# Designing an antibody against a Streptomyces maltosyltransferase domain

The surface covered by this antibody consisted of beta strands, offering backbone hydrogen bonds and aromatic side chains, bordered by loops rich in histidines and charged residues. It belonged to a Streptomyces alpha-1,4-glucan:maltose-1-phosphate maltosyltransferase C-terminal domain-containing protein.

Target sequence: MRDLHFHHADKDEVIVYSKRSGSNTVLVVANLDPHHTQEATVSLDMPQLGLDWHESVPVCDLLTGETYHWGRANYVRLEPGRRPAHVFSVLRPSTPQIGGSPTT

Starting antibody Fv: VH: QVQLQESGPGLVKPSETLSLTCTVSGGSKDGYRGSWIRQPPGKGLEWIGYINSVGNTDYNPSLKSRVTISVDTAKNQFSLNLNSVTAADTAVYYCARIQPPPGGPGVATPALAVWGQGTPVTVSS VL: DIVMTQSPLSLPVTPGEPASMSCRSSQSTLTSNGLVFLDWYLQKPGQSPQLLIYLLDLRASGVSDRFSGSGSGTNFTLKISRVEAEDVGVYYCMQGAGTPYTFGPGTKVDIK

Predicted complex (target, then binder):
Amino acid sequence: MRDLHFHHADKDEVIVYSKRSGSNTVLVVANLDPHHTQEATVSLDMPQLGLDWHESVPVCDLLTGETYHWGRANYVRLEPGRRPAHVFSVLRPSTPQIGGSPTT
Amino acid sequence: QVQLQESGPGLVKPSETLSLTCTVSGGSKDGYRGSWIRQPPGKGLEWIGYINSVGNTDYNPSLKSRVTISVDTAKNQFSLNLNSVTAADTAVYYCARIQPPPGGPGVATPALAVWGQGTPVTVSS
Amino acid sequence: DIVMTQSPLSLPVTPGEPASMSCRSSQSTLTSNGLVFLDWYLQKPGQSPQLLIYLLDLRASGVSDRFSGSGSGTNFTLKISRVEAEDVGVYYCMQGAGTPYTFGPGTKVDIK
């Protein structure tokens, strides 16, 4: 667990953390409020992900295989009962993807 | 492209309520933070508050007792009500919002990226 | 409230030359994870403000790479590497680290 790192969200009800397991980095964004949708800006501590402050990186949703781009500041919308959390694999250049298709 | 337009009366009597609406057009509509900012004649900018698409608000403490911001997602609008106005509330009123990603979660501009043209409001008898 | 100040309040410039202006906050705009919520806006004469720089040093979409932001602690700087006539207007810094969000008083940039 020494590779667990918490990141910032501008809503108290939104928790953001990353965990490294071997060569894989997982990024979790969760709404802890079971009753209300939360919209938040998520700010990543980019060096803790092995990234420069000015770059963006593809992330892959581990359940759907959909790919998004994440960087220093990110938007999320987390609706209880539909999408209360995201679980992403953080992808790096030339790194095989987790949970399905390669990122573009 | 996303566009914002303020609308409402340009003249309001003292002690009455100032009501303004910001209409959002173009681009993806997903629930984003909408803000109100004002600028008195010849002066700087003052943040009034914001609302997101689910109704979460935060207001400038200097105005909190008199201000309400609301959202109507079906009409792509958010509105400002400022009660009990005085001449000190004379200003150009702007709406603004963040620039979200084109779809889904991801990189955004968490700042006042898109502004309306502004609407002048005078408080006078 | 975080008080923002700016200097100079008036900045005469010559097209083609560099320009620089400062912004200072009364307390840190740094969040616990190392982000600085410091923005710069330009209000051209007769227009609405427009975003130039956010998160200290990121340029907004469509903003020329002539503009750069920097700073640390409570001291921040906006630089224009080569001034153009269209850069005339009032430059405001703003902190977004905590509500109420607050603007500086502005630096008015004019051609000499």
């Amino acid at each position: 667990m020494r590779d667990l790192h918490f990141h910032h969200a501008d809503k108290d009800e939104v928790i953001v953390y990353s965990k490294r397991s071997g060569s894989n980095t997982v990024l979790v964004v969760a709404n802890l409020d079971p009753h209300h949708t939360q919209e938040a800006t998520v700010s990543l501590d980019m060096p803790q992900l092995g990234l420069d402050w000015h770059e963006s990186v593809p992330v892959c949703d581990l359940l759907t295989g959909e790919t998004y781009h994440w960087g220093r500041a990110n938007y999320v919308r987390l609706e209880p009962g539909r999408r209360p959390a995201h679980v992403f694999s953080v992808l790096r250049p030339s790194t095989p993807q987790i949970g399905g298709s390669p990122t573009t | 492209q996303v566009q914002l337009q303020e609308s409402g009366p340009g003249l309001v009597k003292p002690s009455e309520t100032l009501s303004l609406t910001c209409t959002v057009s173009g681009g993806s509509k997903d629930g984003y933070r909408g803000s109100w900012i004002r600028q008195p004649p010849g002066k700087g900018l003052e943040w009034i508050g914001y609302i997101n698409s689910v109704g979460n608000t935060d207001y400038n403490p200097s105005l909190k007792s008199r201000v309400t911001i609301s959202v109507d997602t079906a009409k792509n609008q958010f509105s400002l009500n400022l009660n009990s106005v005085t001449a000190a509330d004379t200003a150009v009123y702007y709406c603004a919002r963040i620039q979200p990603p084109p779809g889904g979660p991801g990189v955004a501009t968490p700042a006042l990226a898109v502004w309306g043209q502004g609407t002048p409001v005078t408080v006078s008898s | 409230d975080i008080v923002m100040t700016q200097s100079p309040l008036s900045l005469p410039v010559t097209p083609g030359e560099p320009a620089s202006m400062s912004c200072r906050s009364s307390q840190s705009t740094l969040t616990s994870n190392g982000l600085v919520f410091l923005d710069w806006y330009l209000q051209k004469p007769g227009q609405s403000p427009q975003l130039l720089i956010y998160l200290l040093d990121l340029r907004a979409s469509g903003v020329s790479d002539r503009f750069s932001g920097s700073g640390s602690g409570t001291n921040f700087t906006l630089k224009i590497s080569r001034v153009e006539a269209e850069d005339v207007g009032v430059y405001y810094c703003m902190q977004g680290a905590g509500t109420p969000y607050t603007f500086g008083p502005g630096t008015k940039v004019d051609i000499k």

Binder residues are marked HC (heavy chain) or LC (light chain), and unmarked residues are the target's. Numbering is sequential along each chain. All structures and binding outcomes were computed, and none was measured.

## 1. HC Gly106 and LC Gly34

Aspartate in place of both HC Gly106 and LC Gly34 greatly weakened predicted binding. HC Gly106, in CDR-H3, had hydrogen-bonded backbone to backbone with target Tyr75, while LC Gly34 only grazed Trp53. The variant could not be placed reliably; perhaps the close backbone pairing left little room for a side chain.

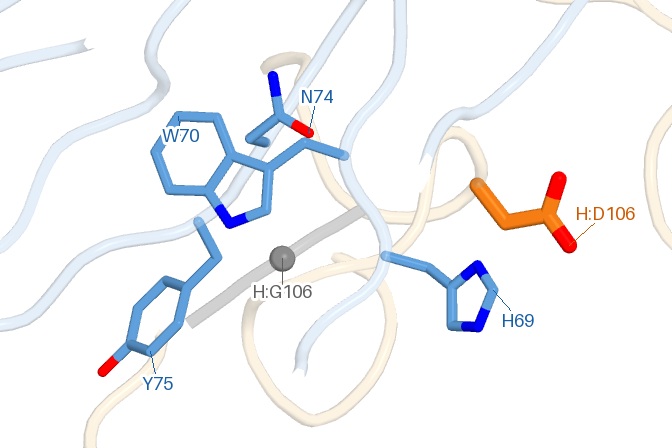
Aspartate (orange) in place of HC Gly106 (gray), overlaid on the earlier pose near target Trp70 and Tyr75 (blue). In every panel, a dashed line is a polar contact in that particular model; the text follows the consensus of the predictions, so the two can differ.

## 2. HC Pro105, LC Leu55 and LC Asp57

With histidine in place of HC Pro105, tryptophan in place of LC Leu55 and leucine in place of LC Asp57, modelled affinity was far below the working design's. The proline had nestled against target Tyr68, Trp70, Val76 and His86, and LC Leu55 against Arg72. New contacts were uncertain, but leucine could reproduce neither LC Asp57's salt bridge to Arg72 nor its hydrogen bond to His54.

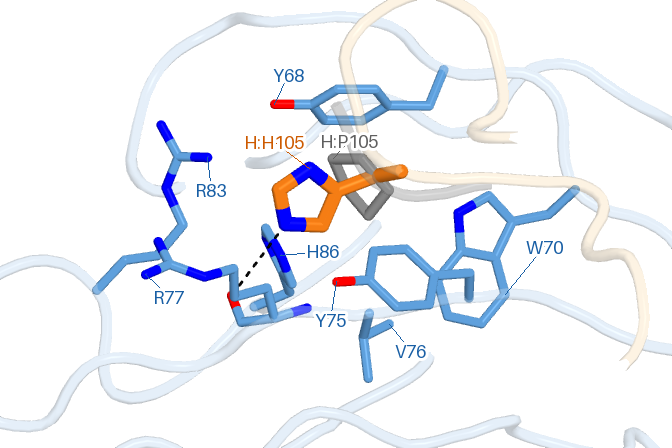
Histidine in place of HC Pro105, near target Tyr68, Trp70 and His86.

## 3. HC Pro105 and HC Val107

The variant with alanine in place of HC Pro105 and proline in place of HC Val107 showed sharply reduced predicted binding. The valine had touched target Trp70 and made backbone hydrogen bonds to His69 and Asn74. No dependable arrangement emerged. Proline lacks a backbone NH and alanine fills less space, so either could have contributed.

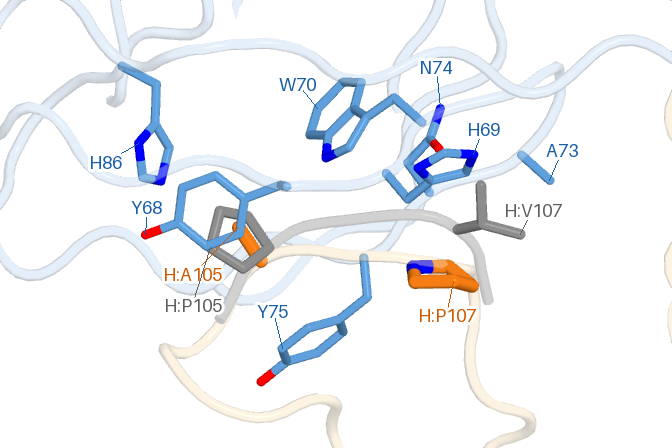
Alanine in place of HC Pro105 and proline in place of HC Val107, near target Tyr68, His69 and Trp70.

## 4. HC Gly106, LC Thr31 and LC Leu58

Aspartate in place of HC Gly106, serine in place of LC Thr31 and valine in place of LC Leu58 strongly destabilized the modelled complex. LC Thr31 had brushed target His8, and LC Leu58 had rested on His54 and Arg72. The new geometry was unresolved, though the recurring aspartate cast suspicion on crowding beside Tyr75.

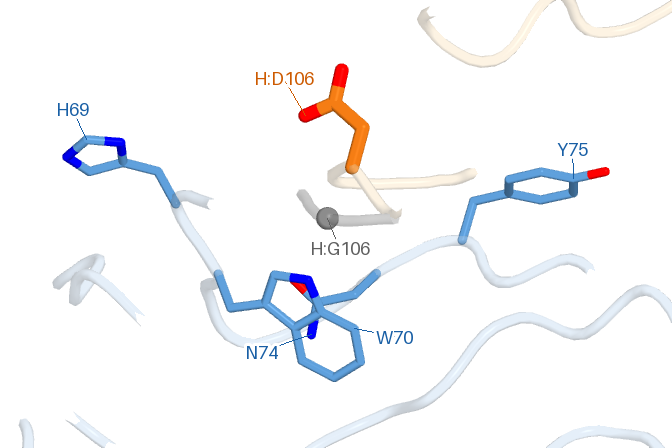
Aspartate in place of HC Gly106, near target Asn74 and Tyr75.

## 5. HC Tyr32, HC Ser53 and HC Gly106

Arginine in place of HC Tyr32, threonine in place of HC Ser53 and lysine in place of HC Gly106 weakened computed binding severely. The tyrosine and glycine had engaged target Tyr75, while the serine hydrogen-bonded to Glu39 and Arg77. Without a trustworthy structure, crowding at HC position 106 remained only a plausible cause.

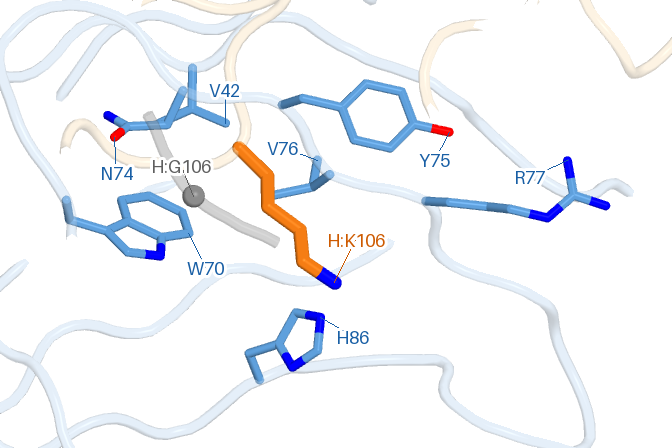
Lysine in place of HC Gly106, overlaid on the earlier pose near target Trp70 and Tyr75.

## 6. HC Pro110 and LC Asn33

With glutamine in place of HC Pro110 and leucine in place of LC Asn33, expected affinity was much lower. The proline had lain against target Thr41 and Ala73. The asparagine had contacted His8 and Asp45 and hydrogen-bonded to the Ser43 backbone, which leucine's side chain cannot do. Where the replacements sat was unclear.

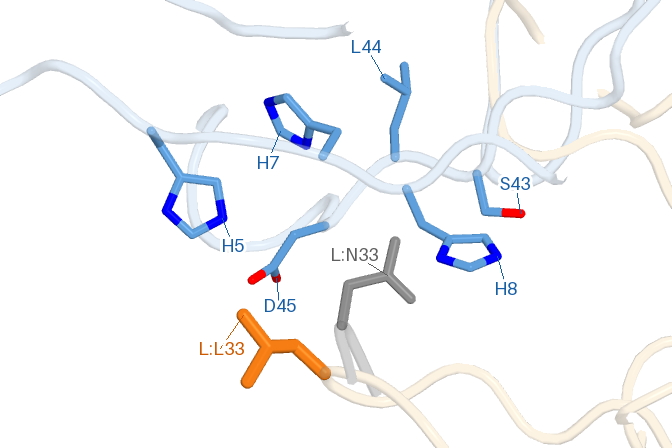
Leucine in place of LC Asn33, overlaid on the earlier pose near target His8, Ser43 and Asp45.

## 7. HC Val54, HC Val107, LC Leu35 and LC Leu55

The variant with phenylalanine in place of HC Val54, lysine in place of LC Leu35, and isoleucine in place of both HC Val107 and LC Leu55 showed greatly reduced predicted binding. HC Val54 had met target Thr37, and LC Leu35 had met Ser43, Trp53 and Arg72. Lysine may have repelled that arginine, but no reliable model supported the idea.

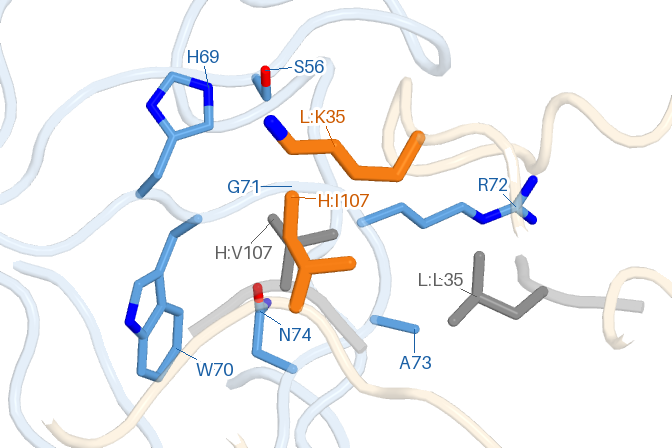
Isoleucine in place of HC Val107 and lysine in place of LC Leu35, near target Trp70 and Arg72.

## 8. HC Gly31 and HC Pro110

Arginine in place of HC Gly31 and valine in place of HC Pro110 left the computed complex far less stable. The glycine had skimmed target Glu39 and Tyr75. The variant's contacts were undetermined, although losing proline might have loosened CDR-H3 beside Thr41 and Ala73.

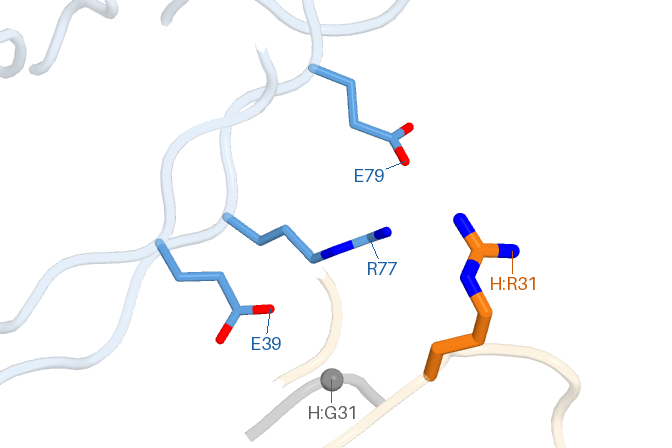
Arginine in place of HC Gly31, near target Glu39, Arg77 and Glu79.

## 9. HC Ala108 and LC Asn33

Tyrosine in place of HC Ala108 and glutamine in place of LC Asn33 greatly weakened modelled binding. The original residues had hydrogen-bonded to the target backbone at Ala73 and Ser43, respectively. Larger side chains may have fitted poorly so near the backbone, though the variant's placement was uncertain.

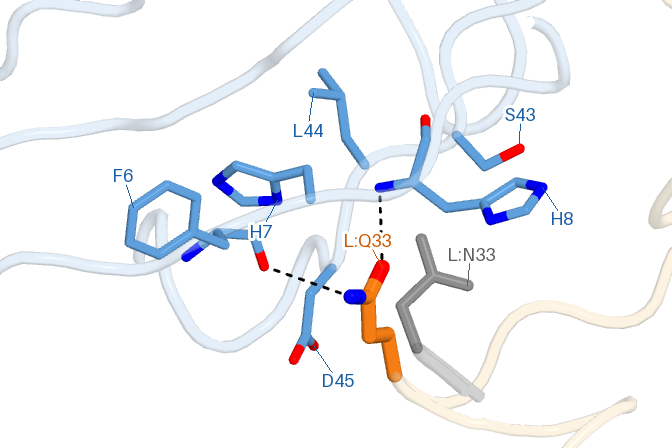
Glutamine in place of LC Asn33, near target His8, Ser43 and Asp45.

## 10. HC Gly31, HC Pro110 and LC Leu35

With serine in place of both HC Gly31 and HC Pro110, and phenylalanine in place of LC Leu35, predicted affinity was far lower. No convincing binding mode appeared. The ring may have been too bulky for leucine's spot beside target Trp53, or the missing proline may again have mattered.

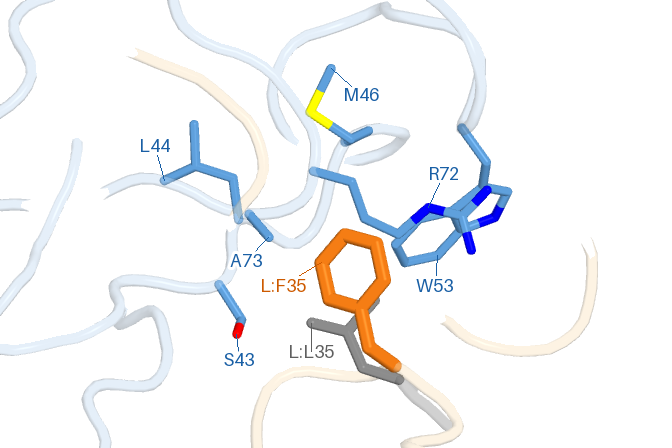
Phenylalanine in place of LC Leu35, overlaid on the earlier pose near target Trp53 and Arg72.

## 11. HC Asn52, HC Gly104 and LC Leu35

The variant with aspartate in place of HC Asn52, glutamate in place of HC Gly104 and valine in place of LC Leu35 showed improved predicted binding and became the working design. Both HC positions had previously made only glancing contact. HC Asp52 now formed a salt bridge with target Lys11, despite the like charge of nearby Glu39, and HC Glu104 lay against Tyr75 and Arg77. LC Val35 kept Ser43 and Trp53 but lost Arg72.

Elsewhere, HC Ala108 gained contact with Asn74, HC Tyr32 left Tyr75, and HC Val107 lost its backbone hydrogen bonds. Placing acids near basic target residues plausibly outweighed the losses.

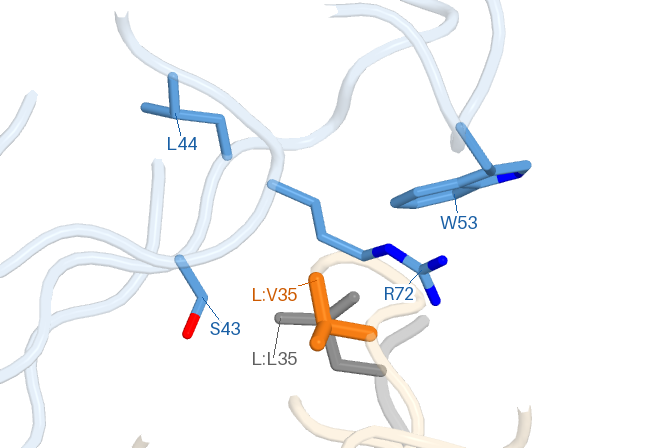
Valine in place of LC Leu35, near target Ser43, Trp53 and Arg72.

## 12. HC Pro105 and LC Leu58

Valine in place of HC Pro105 and glutamate in place of LC Leu58 stabilized the modelled complex, and both were kept. Valine retained target Tyr68, Trp70 and His86, though not Val76. Glutamate preserved leucine's contact with Arg72 and added a salt bridge. HC Tyr32 settled against Glu39 and Ala40 and hydrogen-bonded to the Thr41 backbone, while HC Glu104 left Tyr75 and HC Pro110 left Thr41. The charge pairing may have helped, but neither substitution was tested alone.

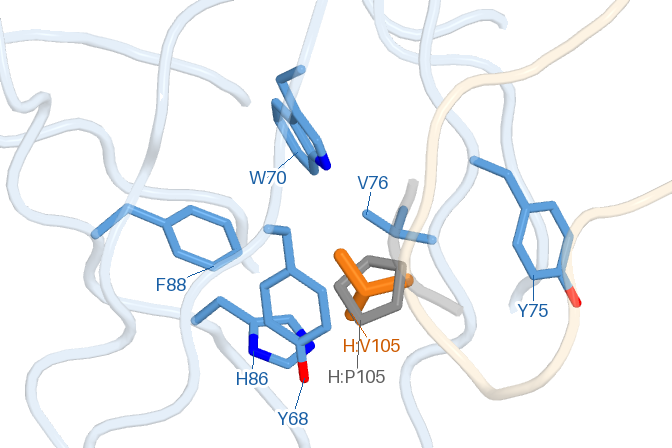
Valine in place of HC Pro105, near target Tyr68, Trp70 and His86.

## 13. HC Arg33, HC Val105, LC Val35 and LC Phe37

Serine in place of HC Arg33, glutamate in place of HC Val105, alanine in place of LC Val35 and tyrosine in place of LC Phe37 sharply weakened computed binding. Both LC residues had touched target Ser43 and its surroundings. The new interface was unresolved, but serine could not sustain arginine's salt bridge to Asp10, and glutamate probably suited the aromatic patch around Trp70 poorly.

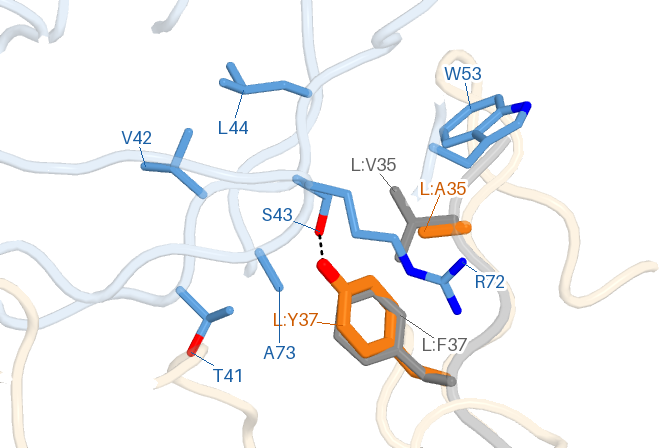
Tyrosine in place of LC Phe37 and alanine in place of LC Val35, near target Thr41, Ser43 and Trp53.

## 14. HC Arg33, HC Val54 and HC Val105

With tyrosine in place of HC Arg33, isoleucine in place of HC Val54 and alanine in place of HC Val105, expected affinity fell far below the working design's. Tyrosine and isoleucine made no lasting contacts, giving up target Asp10 and Thr37. Alanine reached Tyr68 and Trp70 but no longer His86, and HC Tyr32 lost its recent contacts. These losses probably added up.

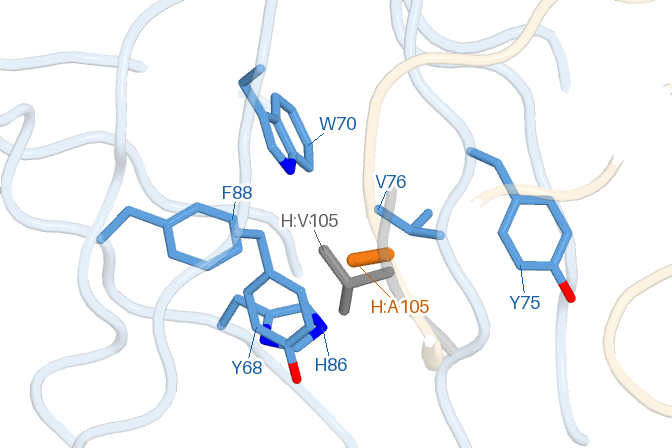
Alanine in place of HC Val105, near target Tyr68, Trp70 and His86.

## 15. HC Asp52 and LC Ser32

The variant with valine in place of HC Asp52 and phenylalanine in place of LC Ser32 showed much reduced predicted binding. Valine touched target Glu39 but forfeited the Lys11 salt bridge. Phenylalanine traded serine's hydrogen bond to His8 for faint contact with Phe6 and His8. Relieving repulsion near Glu39 apparently did not compensate.

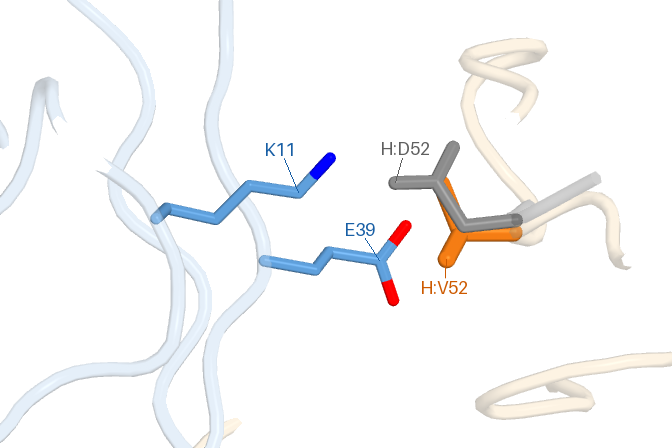
Valine in place of HC Asp52, near target Lys11 and Glu39.

## 16. HC Gly34, HC Val107, HC Ala111 and LC Asn33

Tryptophan in place of HC Gly34, isoleucine in place of HC Val107, glycine in place of HC Ala111 and threonine in place of LC Asn33 stabilized the computed complex, and all were kept. Isoleucine reached target His69 as well as Trp70. Threonine lost the hydrogen bond that asparagine by then made to His7, but added Ser43 and Leu44 to its packing against His7, His8 and Asp45. Broader packing may explain the gain. HC positions 34 and 111 made no steady target contact before or after, so their role was unexplained.

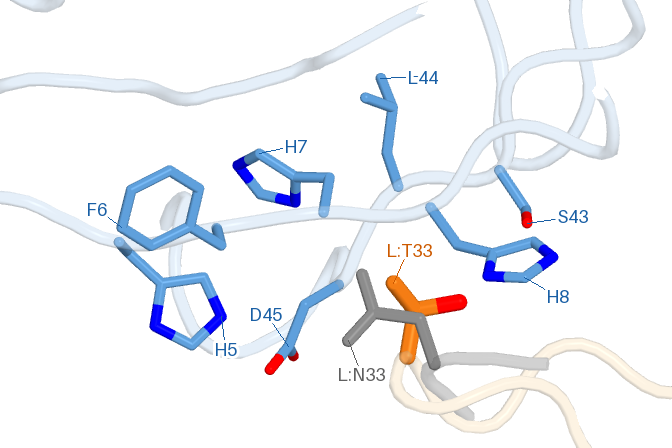
Threonine in place of LC Asn33, near target His7, His8, Ser43 and Leu44.

## What the target wants

Variant 16, which inherited the substitutions of variants 11 and 12, was the best overall, with predicted binding far stronger than at the start.

Final design: VH: QVQLQESGPGLVKPSETLSLTCTVSGGSKDGYRWSWIRQPPGKGLEWIGYIDSVGNTDYNPSLKSRVTISVDTAKNQFSLNLNSVTAADTAVYYCARIQPPPGEVGIATPGLAVWGQGTPVTVSS VL: DIVMTQSPLSLPVTPGEPASMSCRSSQSTLTSTGVVFLDWYLQKPGQSPQLLIYLLDERASGVSDRFSGSGSGTNFTLKISRVEAEDVGVYYCMQGAGTPYTFGPGTKVDIK

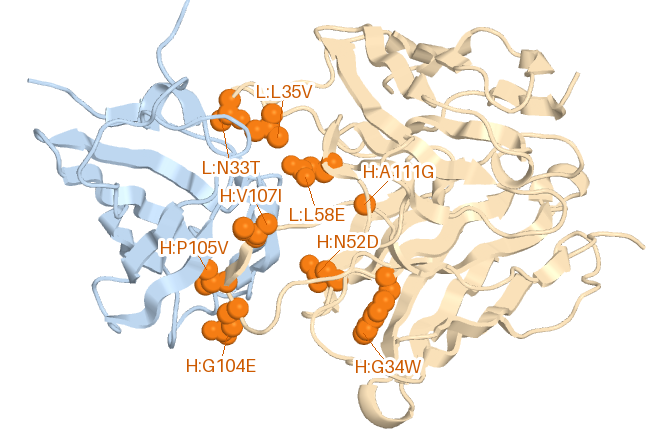
The final complex, with the target pale blue, the binder pale orange and the changed side chains as orange spheres.

The predictions favored a CDR-H3 that paired with the target backbone through small residues, HC Gly106 and HC Ala108, and covered the patch around Trp70 with hydrophobic HC Val105 and HC Ile107. Near target Ser43, they favored compact LC Thr33 and LC Val35 alongside aromatic LC Phe37. Complementary charges surrounded this core: HC Arg33 met Asp10, HC Asp52 met Lys11, HC Glu104 met Arg77 and Arg82, and LC Asp57 and LC Glu58 met Arg72.

Because substitutions always came in groups, preferences at single positions remained inferences. The predictions argued against breaking those salt bridges, replacing HC Pro110, putting a charged residue at HC position 106, using a tiny or polar one at HC position 105, or adding bulk at LC positions 33 and 35.